# Designing a minibinder for a halobacterial output domain

The target is a halobacterial output domain-containing protein from Haloferacales.

Target sequence: MRNSQSRPIGDDECVSDAVMEAVAAASEQSPMALPPLGDSVDMEFVDQLFVPSTTIRSIRFSYAGHDIVLARDQIRVH

Starting minibinder: SYFEVEFEGKNPEPFLELAKKFVDMFSSMDLSELKRRLFFSALRGLRKAVEEIYRENPSPEAKEALELIEEELN

The predicted pose of the binder on its target:
């Protein structure tokens, strides 16, 4: 049975790396074994949405067979 | 695969400012196919959020936001 997992994002952390690490942990794989994140989502675009806005709670997308919920300070992997 | 933006809040002014940001981003971006898909998915989510705000409390700010969003979607 698949459980959701949650991972905080540090102030100094690269969000792309944090997403890769969260998925690697959830799937029990090396981050090196995962498909390129850029094929699923454009992280530069995501950053552009988040930085200016107070109205965005989270961004949800599919990656590596998981549903990802990216909030400003945490990542959930389902 | 999918891409969705979840919005929060009920004040129309921040949503109008975000709609203006989307217009600026679209006009200034070199849009790859992926970026275009993500942009329009986010824009449709924004429309739904602003429609609900306007339905609950009509305001000139929410109306202006909807007009900007509709122009980009059409």
């Amino acid at each position: 049975m698949r459980n959701s997992q949650s991972r905080p994002i540090g102030d100094d952390e690269c969000v792309s790396d944090a997403v890769m690490e969260a998925v690697a942990a959830a799937s029990e794989q090396s981050p090196m074994a995962l498909p390129p994140l850029g094929d699923s989502v454009d992280m530069e675009f995501v950053d552009q949405l988040f930085v200016p806005s107070t109205t965005i709670r989270s961004i949800r997308f599919s990656y590596a067979g998981h549903d990802i919920v990216l909030a400003r300070d945490q990542i959930r992997v389902h | 695969s999918y891409f969705e933006v979840e919005f929060e809040g009920k004040n129309p002014e921040p949503f109008l400012e975000l709609a203006k940001k989307f217009v600026d981003m679209f006009s200034s971006m070199d849009l790859s196919e992926l970026k275009r898909r993500l942009f329009f998915s986010a824009l449709r989510g924004l429309r739904k959020a602003v429609e609900e705000i306007y339905r609950e409390n009509p305001s000139p700010e929410a109306k202006e936001a909807l007009e900007l969003i509709e122009e980009e979607l059409n």

Every structure and binding outcome here comes from prediction, and nothing was measured.

## The binder's first helix

Binder Pro14 only grazes the target's Thr54 and Thr55. Is binding enhanced by P14L? No, predicted binding is diminished. Leucine rests against Thr55, but binder Leu18 loses contact with target Ile56. Proline may help shape the beginning of this helix.

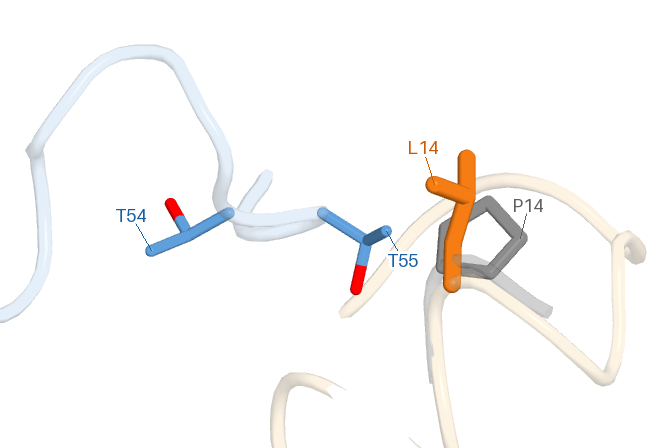
P14L beside Thr54 and Thr55, with the old side chain gray, the new one orange and target residues blue. Only one of the repeated predictions is pictured each time, with dashes for its possible hydrogen bonds; the discussion ignores those that don't recur across predictions.

Binder Lys21 lies against target Pro52. How does K21H compare with the running best? It probably outperforms it. Histidine keeps that contact and hydrogen-bonds to the backbone of target Gln48, while binder Pro14 settles onto target Thr55. A compact polar ring may fit here better than a flexible lysine. K21H is carried forward.

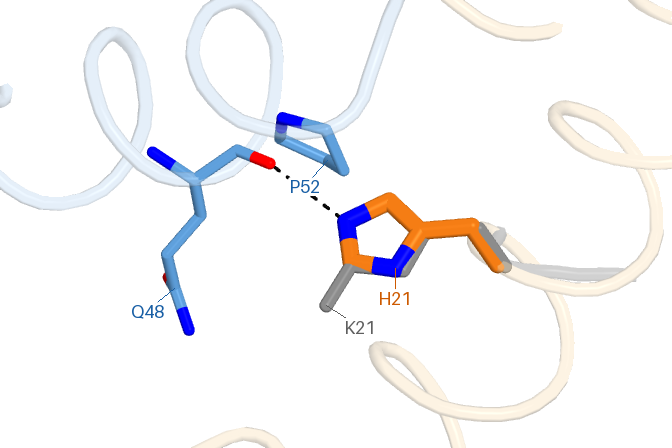
K21H with target Gln48 and Pro52.

Binder Phe15 rests on target Thr55. True or false: F15E would boost affinity? False; predicted affinity falls sharply. Glutamate still touches Thr55 and adds a hydrogen bond to it, while binder Tyr2 loses several contacts. In these surroundings, the new bond may not repay the loss of an aromatic ring.

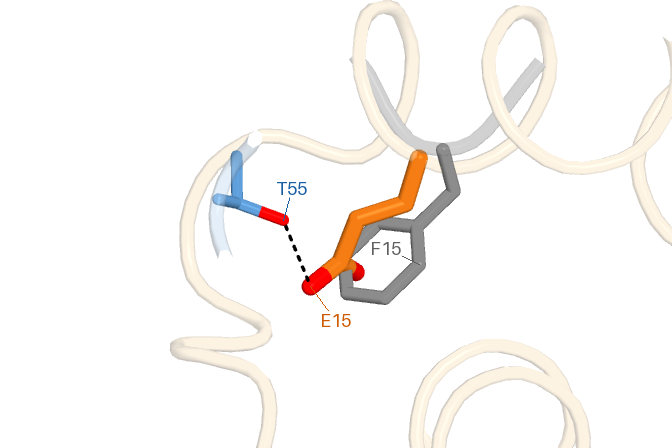
F15E with target Thr55.

Binder Pro14 touches target Thr55, Leu18 touches Ile56, and Leu38, in the second helix, meets Val41, Asp42 and Phe45. Does P14A+L18A+L38F enhance binding? No, modelled binding weakens. Both alanines barely reach the target, and the new phenylalanine keeps Val41 and Phe45 but not Asp42. Thinner packing is a plausible cause, though no single substitution can be blamed.

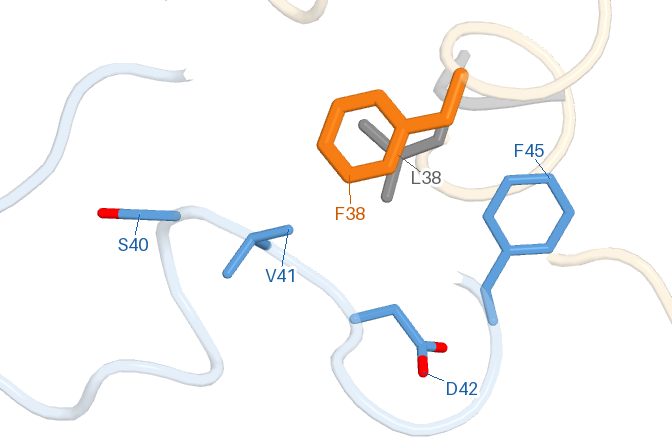
L38F with target Ser40, Val41, Asp42 and Phe45.

## The paired strands and their surroundings

Binder Glu4 forms a backbone hydrogen bond with the backbone of target Arg60. How does E4I fare against the running best? It probably matches it, and is not kept. Isoleucine makes the same bond, as we might expect when the main chain does the pairing.

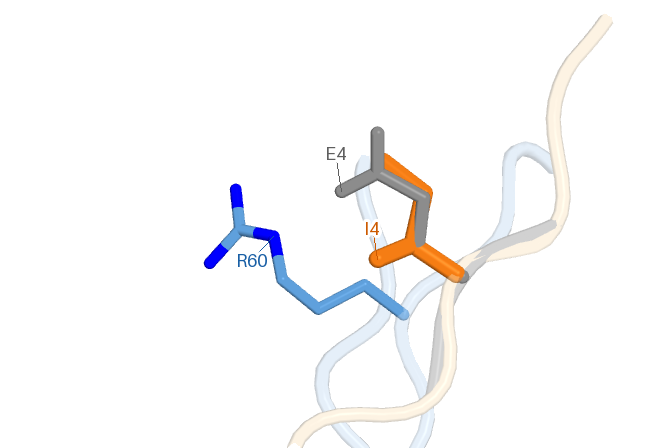
E4I with target Arg60.

Binder His21 contacts target Gln48 and Pro52, Met29 brushes Phe45, and Lys35 lies on Asp42. True or false: H21R+M29Q+K35E would raise affinity? False; computed affinity stays about level, and the running best stands. Arginine keeps Pro52 but loses the bond to Gln48, which now bonds to the new glutamine. Glutamate touches Phe45 but brings a like charge close to Asp42. Gains and losses may cancel.

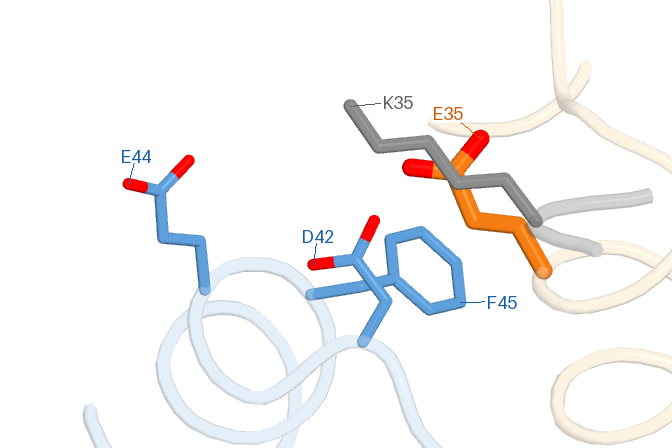
K35E with target Asp42, Glu44 and Phe45.

Binder Tyr2 lies against target Arg60, Phe61, Ser62 and Asp67, hydrogen-bonding to Ser62 and Asp67. Is binding enhanced by Y2S? No, it is predicted to be essentially unaltered, so tyrosine stays. Serine retains only hydrogen bonds to Ser62. The ring's broad contact apparently adds little, perhaps because the end of the chain is mobile.

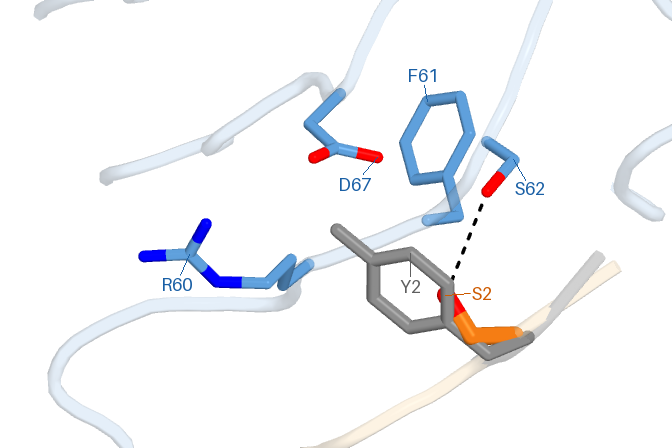
Y2S with target Arg60, Phe61, Ser62 and Asp67.

Binder Ser1 only skims target Ser62. Where does S1E stand relative to the running best? It probably performs about equally, and is set aside. Glutamate finds no lasting partner, and binder Tyr2 loses contacts with target Arg60, Phe61 and Ser62. Again, this terminus seems to matter little.

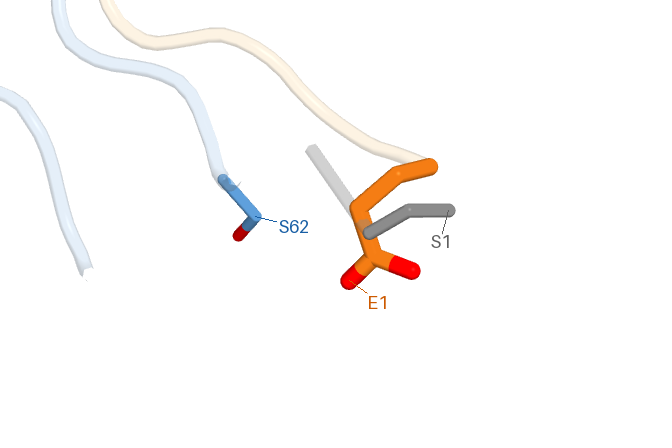
S1E with target Ser62.

Binder Phe7 sits against target Ile56. True or false: F7L would increase affinity? False; the prediction is a large drop. Leucine touches both Thr55 and Ile56, but binder Val5 loses contact with target Ile59. The larger ring may fill the space that holds the strand in position, so touching more residues need not mean fitting better.

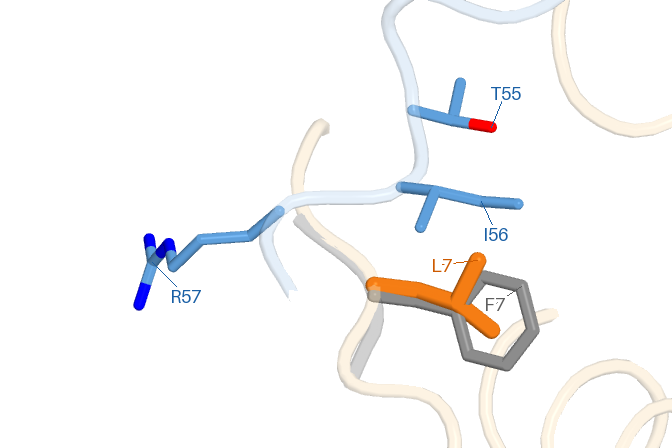
F7L with target Thr55, Ile56 and Arg57.

## The target's hydrophobic face

Binder Phe22 contacts target Leu49, Leu34 contacts Val41 and Asp42, and Leu38 contacts those two and Phe45. Does F22Y+L34F+L38I strengthen binding? No, predicted binding is greatly diminished. Tyrosine adds a hydrogen bond to the backbone of Leu49 and phenylalanine extends to Ser40, but isoleucine retains only Phe45. The new shapes may disturb closely fitted packing, although their effects cannot be separated.

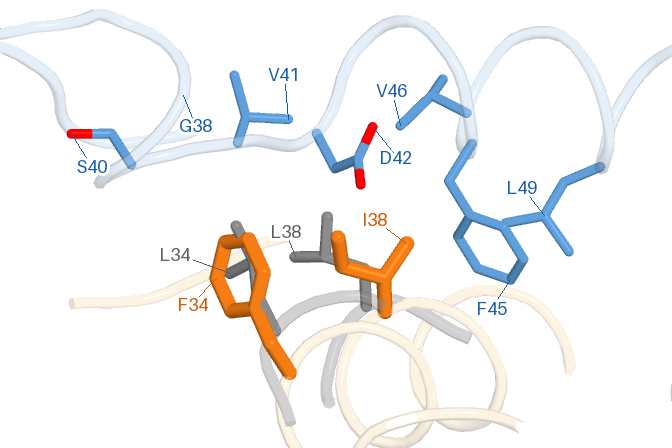
L34F and L38I with target residues including Val41, Asp42 and Phe45.

Binder Val5 meets target Ile56 and Ile59, Leu34 meets Val41 and Asp42, and Phe39 meets Phe45. How does V5F+L34V+F39H measure up to the running best? It probably falls far short. The ring at position 5 additionally reaches Phe45 and Leu49, the new valine scarcely touches Asp39, and histidine trades Phe45 for a hydrogen bond to Asp42. Crowding in one place and lost hydrophobic cover in others could both contribute.

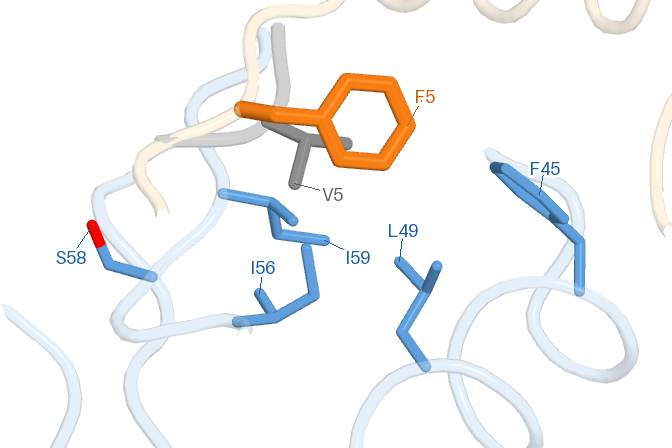
V5F with target Phe45, Leu49, Ile56, Ser58 and Ile59.

## The target's loop and the helix before it

Binder Glu8 pairs backbone to backbone with target Thr55 and rests on Arg57. True or false: E8P would improve affinity? False; expected affinity goes down. Proline touches Thr55, but the hydrogen bond disappears, as does the contact between binder Phe7 and target Ile56. Proline has no amide hydrogen and restricts the backbone, and either feature could disrupt the pairing.

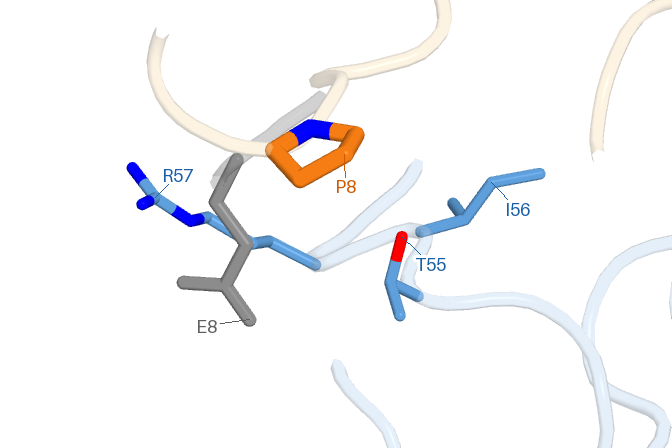
E8P with target Thr55, Ile56 and Arg57.

Binder Tyr2 contacts target Arg60, Phe61, Ser62 and Asp67, Glu8 contacts Thr55 and Arg57, and Phe15 contacts Thr55. Is binding enhanced by Y2M+E8M+F15S? No, it is predicted to be much weaker. The binder cannot be placed reliably on the target, so there are no new contacts to interpret. The earlier tolerance of Y2S casts suspicion on the other two substitutions, without settling the matter.

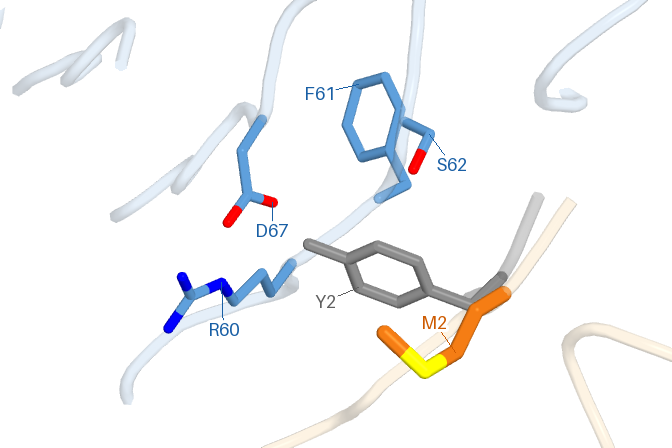
Y2M with target Arg60, Phe61, Ser62 and Asp67.

Binder Glu4 pairs with target Arg60, Pro14 touches Thr55, and Met25 lies across Phe45 and Leu49. How does E4I+P14K+M25L compare with the running best? It probably underperforms it. Isoleucine keeps the pairing and lysine keeps Thr55, but leucine leaves both hydrophobic partners for Gln48. Since E4I alone made little difference, the loss of proline or of methionine's reach is the likelier cause.

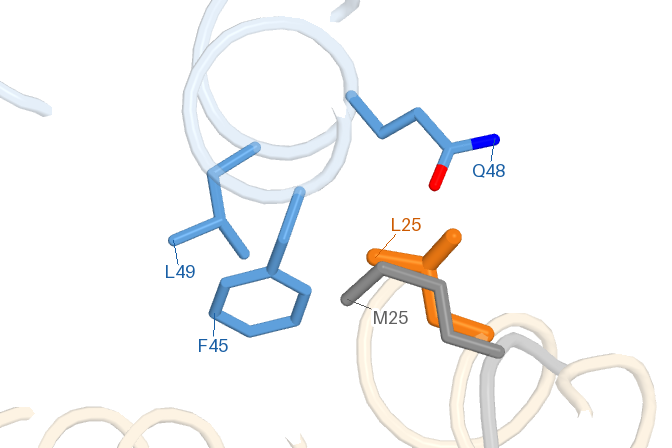
M25L with target Phe45, Gln48 and Leu49.

Binder Phe15 rests on target Thr55, Leu18 rests on Ile56, and Glu51 has no stable contact with the target. True or false: F15E+L18T+E51L would boost affinity? True, predicted affinity goes up, and all three substitutions are carried forward. Glutamate hydrogen-bonds to Thr55, while the new threonine touches Thr54 and bonds to both the side chain and backbone of Thr55. Leu51 likewise stays off the target.

Recall that F15E alone did much worse. Binder Thr18 may complete a polar network that glutamate cannot supply by itself, though Leu51 could also act through the binder's fold.

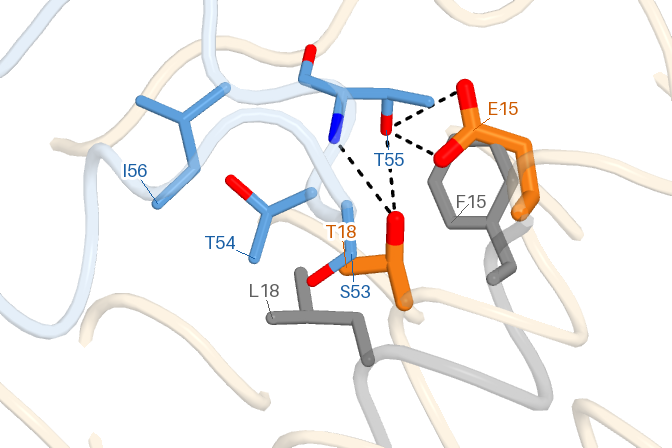
L18T and F15E with target Ser53, Thr54, Thr55 and Ile56.

Binder Phe22 now contacts target Leu49 and Ile56. Does F22T enhance binding? No, computed binding drops steeply. Threonine hardly reaches Leu49 and loses Ile56, and a new contact between binder Phe26 and target Phe45 does not compensate. A small polar side chain probably leaves a gap between these hydrophobic residues.

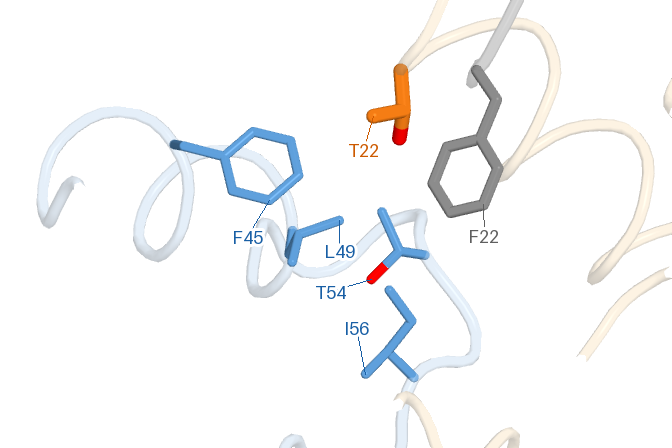
F22T with target Phe45, Leu49, Thr54 and Ile56.

## What the target asks of a binder

The best design overall carries F15E+L18T+K21H+E51L. Its interface is modelled with confidence, and it is predicted to bind far better than the starting design.

Final sequence: SYFEVEFEGKNPEPELETAKHFVDMFSSMDLSELKRRLFFSALRGLRKAVLEIYRENPSPEAKEALELIEEELN

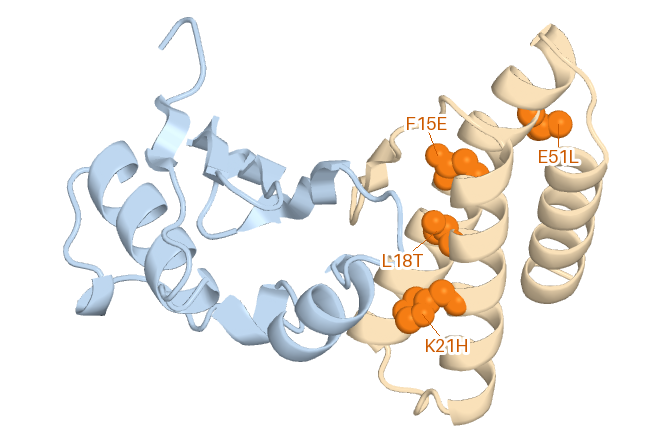
The final complex, with the target pale blue, the binder pale orange and the side chains that differ from the start as orange spheres.

The predictions favor a binder strand whose backbone, at positions 4, 6 and 8, pairs with target Arg60, Ser58, Arg57 and Thr55. Position 4 tolerates a different side chain, as do positions 1 and 2, but proline at 8 is disfavored.

They also favor closely fitted hydrophobic side chains. The clearest cases are binder Phe7 against target Ile56, and Phe22 against Leu49 and Ile56, where smaller replacements are each predicted to cost a great deal. Binder Val5, Met25, Leu34, Leu38 and Phe39 cover the rest of the patch, including target Val41, Phe45 and Ile59. They look worth keeping, though they were changed only in groups.

At the target's loop, the predictions favor polar partners: binder Glu15 and Thr18 bonding to Thr55, in a design that also carries Leu51. Histidine is preferred to lysine at 21, although in the final model it lies against target Val51 and Thr54 without its earlier hydrogen bond. On this evidence, avoid replacing binder Pro14, introducing Glu15 alone, or giving up hydrophobic packing for an isolated hydrogen bond.